The starting design was an antibody Fv modelled against the recombination enhancement RecA-dependent nuclease.

Target: MRKDEKEHIEKVVSLGCIVCSGWGIQDSPAEAHHIGNGTMGKKASNFEVIPLCPAHHRLGGYGVAVHAGRKAFESAYGTERELLEIVLEKINE

Starting design: VH: QVQLVQSGAEVKKPGSSVKVSCKASGYNFKFLIISWVRQAPGQGLEYLGIIVALHDITNYNEKFKGRVTITADKSTSTAYMELSSLRSEDTAVYYCARESITSSSASGALPVWGQGTMVTVSS VL: DVVMTQSPLSLPVTLGQPASISCRSSQSLLDSDGNTVLYWFQQRPGQSPRRLIYEVSNRDSGVPDRFSGSGSGTDFTLKISRVEAEDVGVYYCMQSVQSPFTFGQGTKLEIK

This is the structural model for those sequences.
């Protein structure tokens, strides 16, 4: 991983979970989630990441975790692209 | 060091419920993720479900649909697993295991296990 | 569910000799972050499981270096370079790429 990619991911993760923030829950440690483009298990760009806590990333059930069902997650919280735009705006303030 | 200490062995009749506790120490409980895994005598390991203590978000193995409930009590640093409508095939050792919400997700899966709780379902 | 298949299920080994345990998954264990989320656990007789290896090849603290993990995609191996008496027990692989987490059937290692 290139130095600029690592620095970007660290910056994104430092925001905390973008979904929990929308709920008013502060201090929710996050993991980097690569937004999908339909490619079979291949991750997108290291610059197209959103910060999600383990519950919203991989461990929550259908309609909670993005890994459990992207469409249901997006219906509840906004599309991955919409969330990415919010994240990019926040880290470039 | 995080330690997980579970409640003692239980003998139950078919159709009843059991609630196993898992007390965590040595770490801020709200940042723990607690999983429950069982092992029938002479058999392998079977995942039941998980709770992310910070949010009380749970996710259950669909195999146990409607019979398993996992909860967390932050004030006592204790997670609970309740299994209802017990059958003889539910006889097993029930383990809790944890990871930390603040560790890398890849490095954190189930590094620390409780001592296990034997639940015997006998008619 | 992701099916995890171990072989052999029973592994008698002469003390001091190598041992090798195979684990196969029904789908890739590569997650969206580029990690392969495959884990190995050891369960000694009468004890709780103990994690040995995380993310295919990384040994947990206190795990002897005679244990090594390798593999990628859907095909993984745990090796013990020289089996000792304390290695007797059952070994499980596990995936965490999707819920529910699933384990292999276990491989029982015995000294013959």
């Amino acid at each position: 991983m290139r130095k600029d990619e690592k620095e970007h991911i660290e910056k994104v993760v430092s925001l905390g979970c973008i979904v929990c923030s929308g709920w008013g829950i502060q201090d929710s440690p996050a993991e980097a989630h690569h937004i999908g483009n339909g490619t079979m298990g291949k991750k997108a760009s290291n610059f197209e990441v959103i910060p999600l806590c383990p519950a919203h990333h991989r461990l929550g059930g259908y309609g909670v975790a993005v890994h459990a069902g992207r469409k249901a997650f997006e219906s509840a919280y906004g599309t991955e692209r919409e969330l990415l735009e919010i994240v990019l705006e926040k880290i470039n303030e | 060091q995080v330690q997980l200490v579970q409640s003692g062995a239980e003998v139950k009749k078919p159709g009843s419920s059991v609630k196993v506790s898992c007390k965590a120490s040595g770490y801020n409980f709200k940042f723990l993720i607690i999983s429950w895994v069982r092992q029938a005598p002479g058999q392998g390991l079977e995942y039941l479900g998980i709770i992310v203590a910070l949010h009380d978000i749970t996710n259950y193995n669909e195999k146990f649909k409607g019979r398993v409930t996992i909860t967390a009590d932050k004030s006592t640093s204790t997670a609970y697993m309740e299994l209802s409508s017990l059958r003889s095939e539910d006889t097993a050792v029930y383990y809790c295991a944890r990871e930390s919400i603040t560790s890398s997700s890849a490095s954190g899966a189930l590094p620390v296990w409780g001592q296990g709780t034997m639940v015997t379902v006998s008619s | 569910d992701v099916v995890m298949t171990q072989s052999p299920l029973s592994l008698p080994v002469t003390l001091g000799q190598p041992a090798s345990i195979s684990c196969r998954s029904s789908q890739s264990l590569l997650d969206s972050d580029g990690n392969t989320v495959l884990y190995w656990f050891q369960q000694r007789p009468g004890q709780s499981p103990r994690r040995l290896i995380y993310e295919v090849s990384n040994r947990d603290s206190g795990v002897p270096d005679r244990f090594s993990g390798s593999g990628s995609g859907t095909d993984f191996t745990l090796k013990i370079s020289r089996v000792e008496a304390e290695d007797v027990g059952v070994y499980y692989c596990m995936q965490s790429v999707q819920s529910p987490f699933t384990f292999g059937q276990g491989t029982k290692l015995e000294i013959k």

Binder residues carry H: (heavy chain) or L: (light chain), target residues have no prefix, and each chain is numbered sequentially. All structures and binding changes here are computational predictions, not experimental observations.

The heavy chain gathered H:I33, H:I50, H:V52 and H:I57 over a hydrophobic patch formed by P54, A55, L59 and V64. Beside it, H:E99 made a salt bridge with R58, while CDR-L1 hydrogen-bonded to H34 and H67. This design was the first running best.

## Mutant 1: H:I101→G

H:I101→G removed a CDR-H3 side chain that rested on P54. Predicted binding was essentially unchanged, and the starting design stayed. Glycine only grazed P29 and P54, but H:E99 gained contact with L59, perhaps compensating.

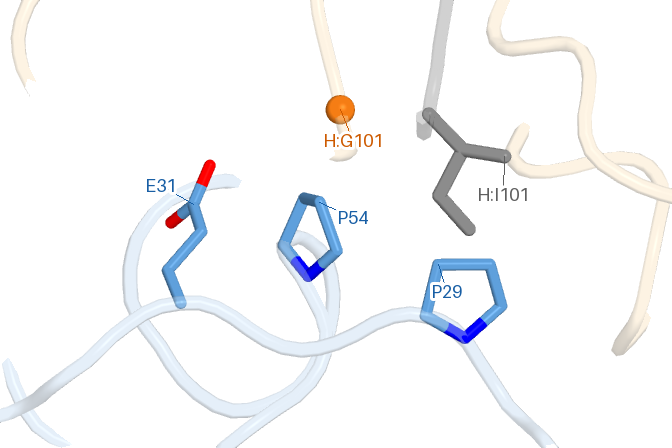
H:I101→G near P29, E31 and P54, with the old side chain gray, the new residue orange and the target blue. Here and below, any dashes link polar atoms that lie close in one sampled model; the description keeps to bonds found in a majority of the models.

## Mutant 2: H:I57→M and H:S105→R

H:I57 in CDR-H2 had lain against A55 and V64, and H:S105 in CDR-H3 against E31. With methionine and arginine there, predicted binding was weaker. No reliable pose emerged to show which longer side chain was responsible.

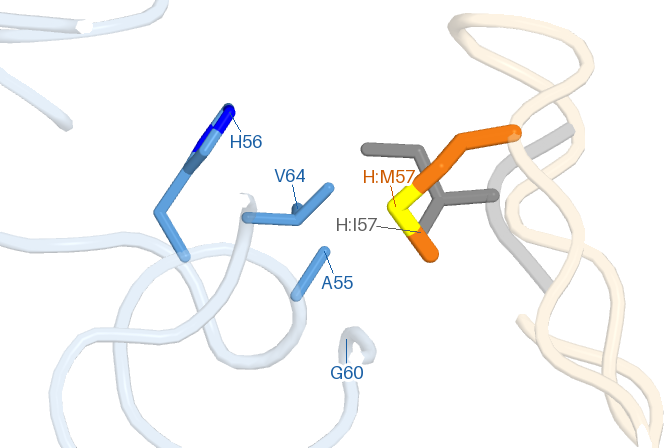
H:I57→M beside A55, H56, G60 and V64.

## Mutant 3: H:I33→F and L:S32→T

These mutations enlarged H:I33 in CDR-H1, which touched P54 and L59, and L:S32 in CDR-L1, which hydrogen-bonded to H67. Predicted binding weakened. Crowding is possible, but the pose was too uncertain to tell.

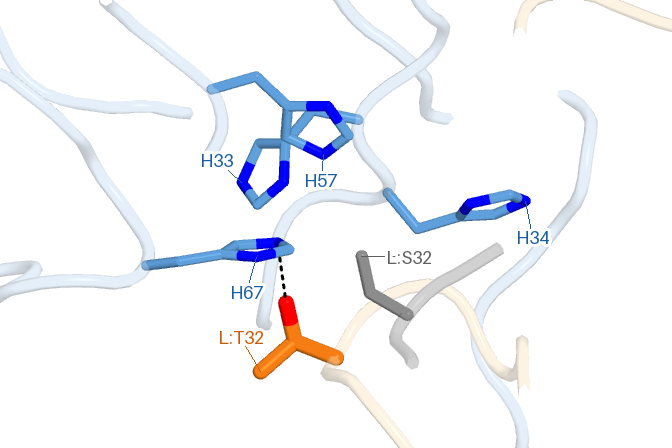
L:S32→T among the target's H33, H34, H57 and H67.

## Mutant 4: H:I101→T and H:S105→Y

Threonine replaced the isoleucine on P54, and tyrosine the serine on E31. Predicted binding hardly moved, and neither was kept. Threonine skimmed P29 and P54, while tyrosine found no lasting partner. Contacts elsewhere were traded, perhaps evenly: H:I57 left A55, for example, as H:L54 reached I25.

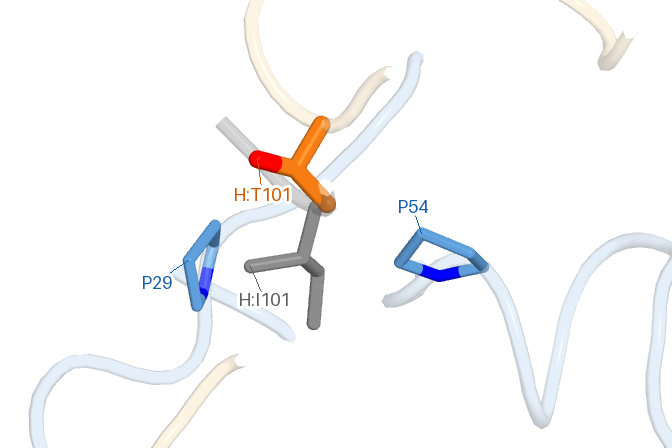
H:I101→T beside P29 and P54.

## Mutant 5: H:T102→F and L:S32→E

H:T102 in CDR-H3, which leaned on P29, became aromatic, and the serine bonded to H67 became acidic. The result was weaker predicted binding. The complex could not be placed with confidence, leaving the cause open.

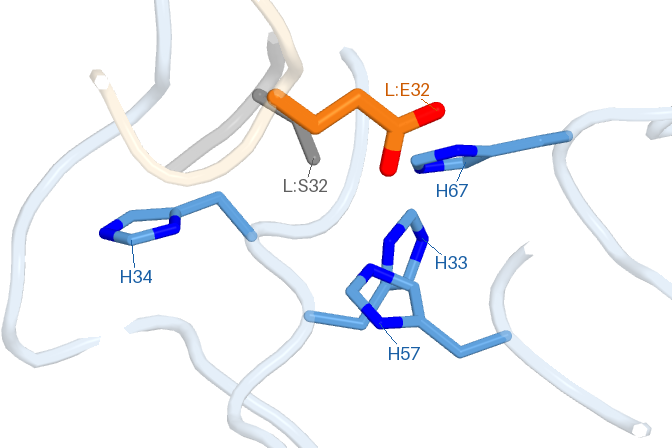
L:S32→E, laid onto the earlier design's pose, near the target's H33, H34, H57 and H67.

## Mutant 6: H:L54→I and H:S105→K

H:L54 in CDR-H2 had touched S28, and H:S105 had touched E31. Predicted binding was weaker with isoleucine and lysine. Lysine could in principle pair with E31, but there was no dependable pose to support that.

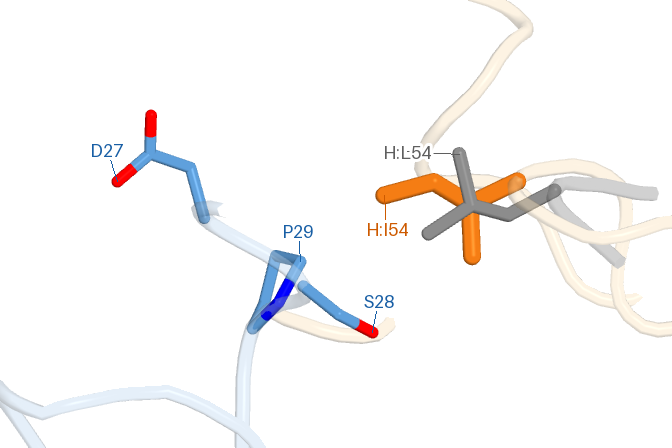
H:L54→I beside D27, S28 and P29.

## Mutant 7: H:F31→D

H:F31→D exchanged a CDR-H1 ring lying against P29 for a small carboxylate. Predicted binding became much stronger, making this the running best. Aspartate only brushed P29, and H:T102 lost its contact there, so the contacts do not explain the gain. This position may simply suit a polar group better than a hydrophobic ring.

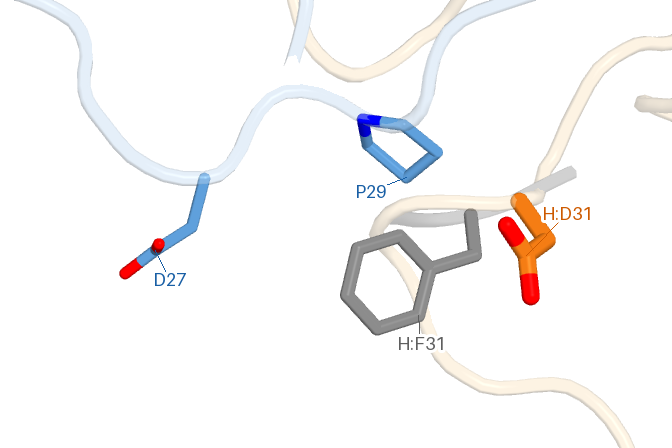
H:F31→D near D27 and P29.

## Mutant 8: H:S103→T and H:S104→T

Two CDR-H3 serines each gained a methyl group. H:S103 had grazed E31 and A32, while H:S104 had no steady partner. Predicted binding strengthened, and both mutations were carried forward.

H:T103 met V13 and formed a backbone-to-backbone hydrogen bond with A32, H:T104 settled on I9, and H:I101 reached E31. The branched threonines probably steadied an extended loop while covering hydrophobic helix residues, though their separate contributions are unknown.

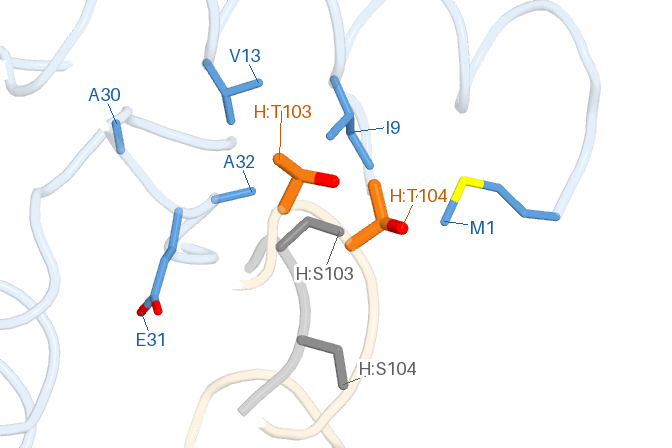
H:S103→T and H:S104→T near I9, V13, E31 and A32.

## Mutant 9: H:I50→V and H:A109→V

H:I50 in CDR-H2, touching L59, was shortened, and H:A109 in CDR-H3, without stable target contact, was enlarged. The pair gave stronger predicted binding and joined the running best. H:V50 still met L59, and H:V109 just reached R58. These small contact changes offer no clear explanation.

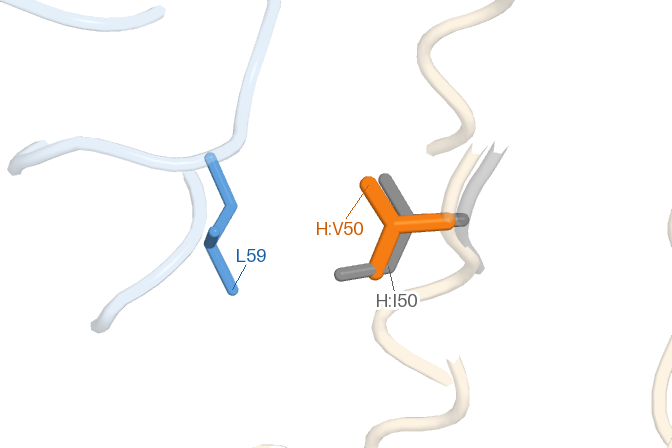
H:I50→V beside the target's L59.

## Mutant 10: H:N59→D

H:N59 in CDR-H2 had hydrogen-bonded to the backbone of L59 and lain along G60 and G61. Aspartate left predicted binding about level and was not adopted. It lost the hydrogen bond but stayed against both glycines, suggesting that fit mattered more than that bond.

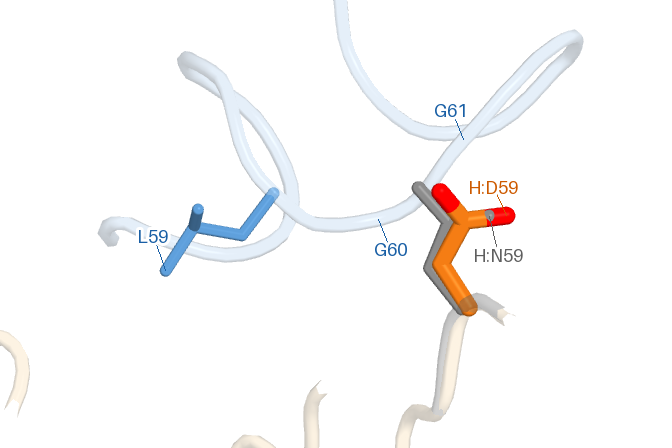
H:N59→D beside the target's L59, G60 and G61.

## Mutant 11: H:E99→D and H:I101→G

Two CDR-H3 residues shrank: H:E99, which paired with R58 and touched L59, and H:I101, which now spanned P29, E31 and P54. Predicted binding was far weaker.

Aspartate kept both partners, but glycine made only glancing contacts. H:T103 lost its bond to A32, and H:T104 left I9. Although glycine had been tolerated in mutant 1, the altered loop may have needed isoleucine's support, glutamate's reach, or both.

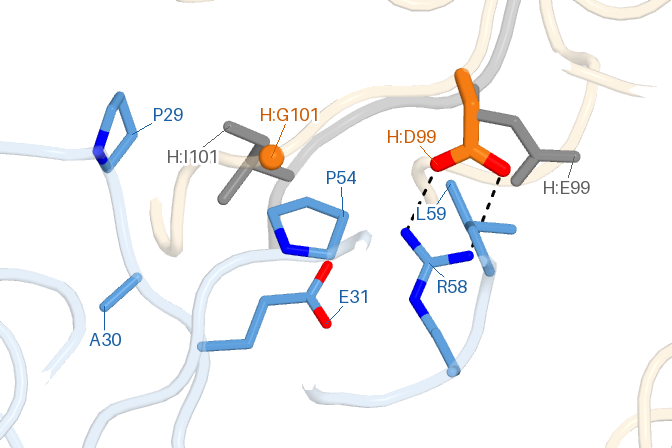
H:E99→D and H:I101→G near P29, E31, P54 and R58.

## Mutant 12: H:E99→Q and H:I101→W

Here the partner of R58 lost its charge, and the isoleucine across P29, E31 and P54 became tryptophan. Predicted binding weakened sharply. Tryptophan retained those contacts, but glutamine offered R58 a hydrogen bond in place of the salt bridge, and H:K30 lost contact with P29. Lost charge pairing is a plausible cause, although added bulk may have contributed.

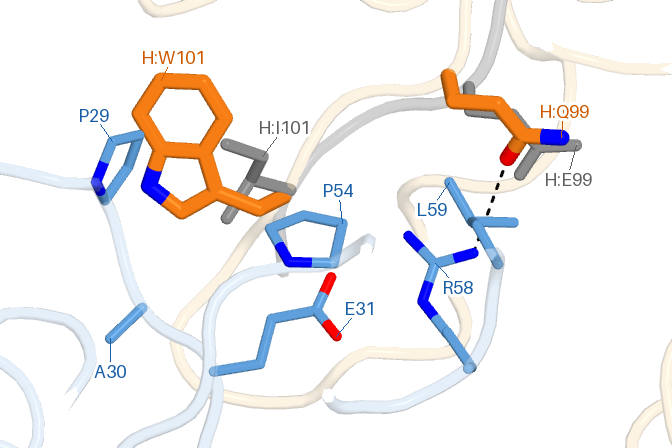
H:E99→Q and H:I101→W near P29, E31, P54 and R58.

## Mutant 13: H:D31→K and L:S32→E

The aspartate brushing P29 became lysine, and the serine bonded to H67 became glutamate. No appreciable change in predicted binding followed, so the running best stood. Lysine lay against P29, while glutamate touched H67 without the hydrogen bond and approached the like-charged E80. Both may have been tolerated, or their effects may have cancelled.

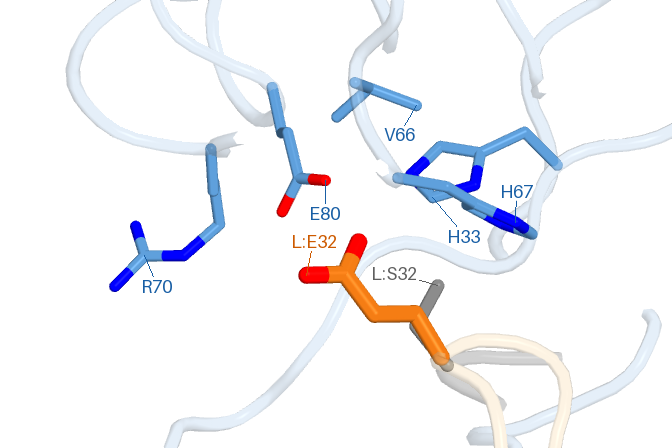
L:S32→E near the target's H67, R70 and E80.

## Mutant 14: H:H55→Y and H:N59→W

In CDR-H2, larger aromatics replaced H:H55, which touched C20, and H:N59, which fitted against L59, G60 and G61. Much weaker predicted binding resulted. Tyrosine spread over C20, I25, S28 and C53, but tryptophan scarcely engaged its loop. H:I57 also left V64, and H:K30 left P29, suggesting that the combined bulk shifted the binder.

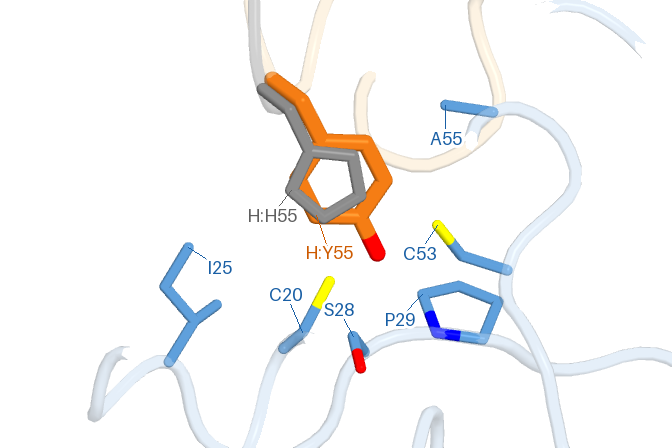
H:H55→Y among C20, I25, S28 and C53.

## Mutant 15: L:D33→G

L:D33 in CDR-L1 had hydrogen-bonded to H34, H57 and H67, and to the backbone of H34. Replacing it with glycine made predicted binding far weaker. Only a faint contact with H34 remained, and L:D31 parted from H67. The carboxylate apparently anchored the light chain to this histidine cluster.

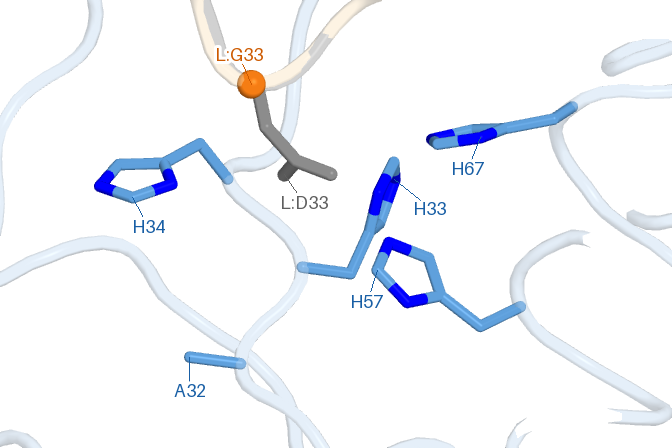
L:D33→G beside the target's H34, H57 and H67.

## Mutant 16: H:T102→G and H:T103→S

These mutations trimmed H:T102, which grazed E31, and H:T103, whose backbone bonded to A32. Predicted binding came out weaker. Neither new residue held steady contact, H:I101 left E31, and H:T104 left I9. A more flexible CDR-H3 would account for this loosening.

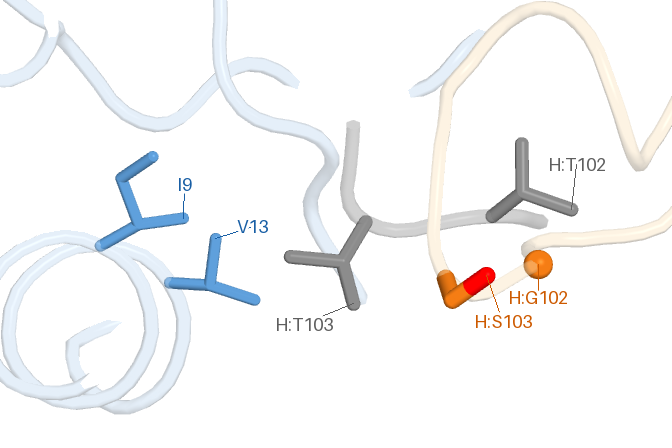
H:T102→G and H:T103→S near I9 and V13.

## Mutant 17: H:T102→H and L:S32→H

Histidines replaced the threonine near E31 and the serine bonded to H67. Predicted binding was much weaker. H:H102 reached P29, while L:H32 touched H67 without a hydrogen bond. Mutant 13 had also lost that bond with no net cost, so the contacts leave this result largely unexplained.

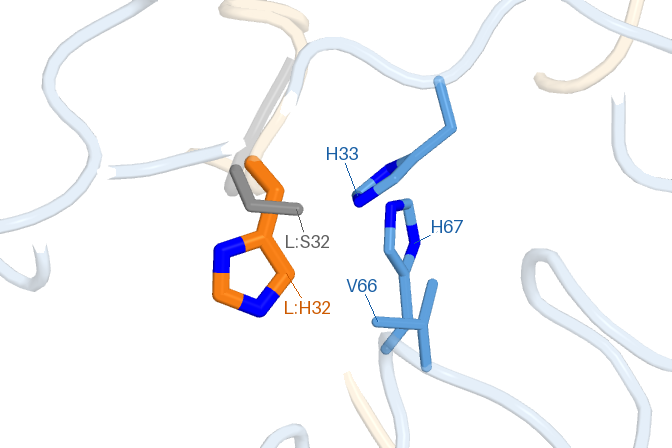
L:S32→H beside the target's H33, V66 and H67.

## Mutant 18: H:N59→F and H:T103→L

Hydrophobic residues replaced H:N59, bonded to L59 beside the glycines, and H:T103, bonded to A32. This weakened predicted binding. Leucine kept the backbone bond and met I9, E10 and V13, but phenylalanine only skimmed L59 and G61, and H:I101 left E31. As in mutant 14, a ring may have fitted the glycine loop poorly, though neither mutant isolated it.

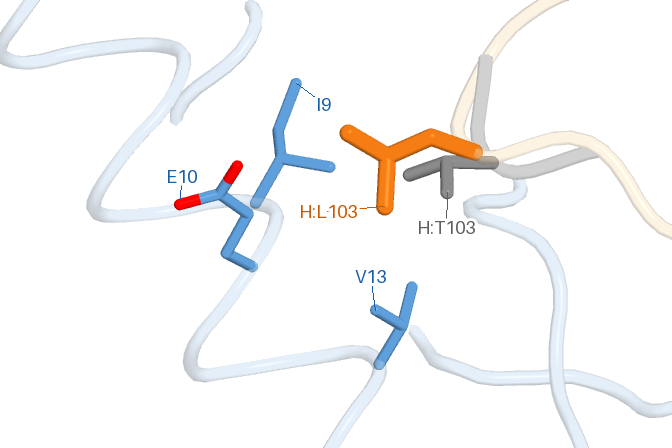
H:T103→L beside I9, E10 and V13.

## What the target favors

The best design was mutant 9, carrying H:F31→D, H:I50→V, H:S103→T, H:S104→T and H:A109→V. Its interface was modelled with confidence, and its predicted binding was far stronger than that of the starting design.

Final design: VH: QVQLVQSGAEVKKPGSSVKVSCKASGYNFKDLIISWVRQAPGQGLEYLGVIVALHDITNYNEKFKGRVTITADKSTSTAYMELSSLRSEDTAVYYCARESITTTSASGVLPVWGQGTMVTVSS VL: DVVMTQSPLSLPVTLGQPASISCRSSQSLLDSDGNTVLYWFQQRPGQSPRRLIYEVSNRDSGVPDRFSGSGSGTDFTLKISRVEAEDVGVYYCMQSVQSPFTFGQGTKLEIK

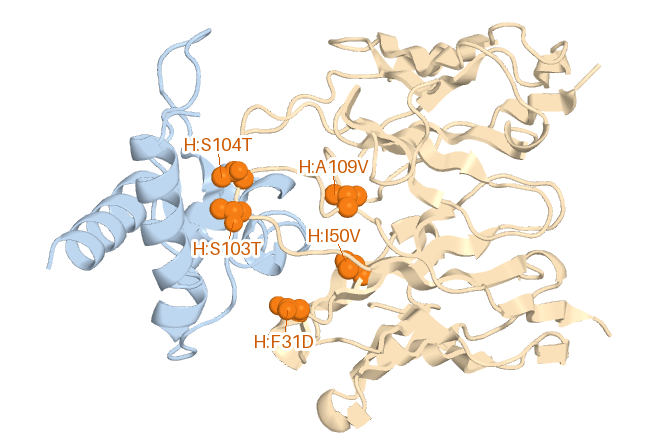
The final complex, with the target pale blue, the binder pale orange and the changed side chains as orange spheres.

The predictions favor aliphatic side chains at H:33, H:50, H:52 and H:57 over the patch around P54, A55 and L59, flanked by two acidic anchors. Aspartate at L:33, facing the histidines, has direct support, whereas the case for glutamate at H:99, facing R58, rests on paired mutations. In CDR-H3, they favor isoleucine at H:101 and threonines at H:102 to H:104, laying the backbone against A32 and reaching I9. Valines at H:50 and H:109 were favored together. H:31 appears best polar, and H:59 compact enough to fit along G60 and G61.

The predictions argue against phenylalanine at H:31, removing the L:33 carboxylate, or trimming the final CDR-H3 loop. Pairs that introduced aromatic rings at H:33, H:55, H:59 or H:102 also fared poorly, even when one side chain touched more of the target.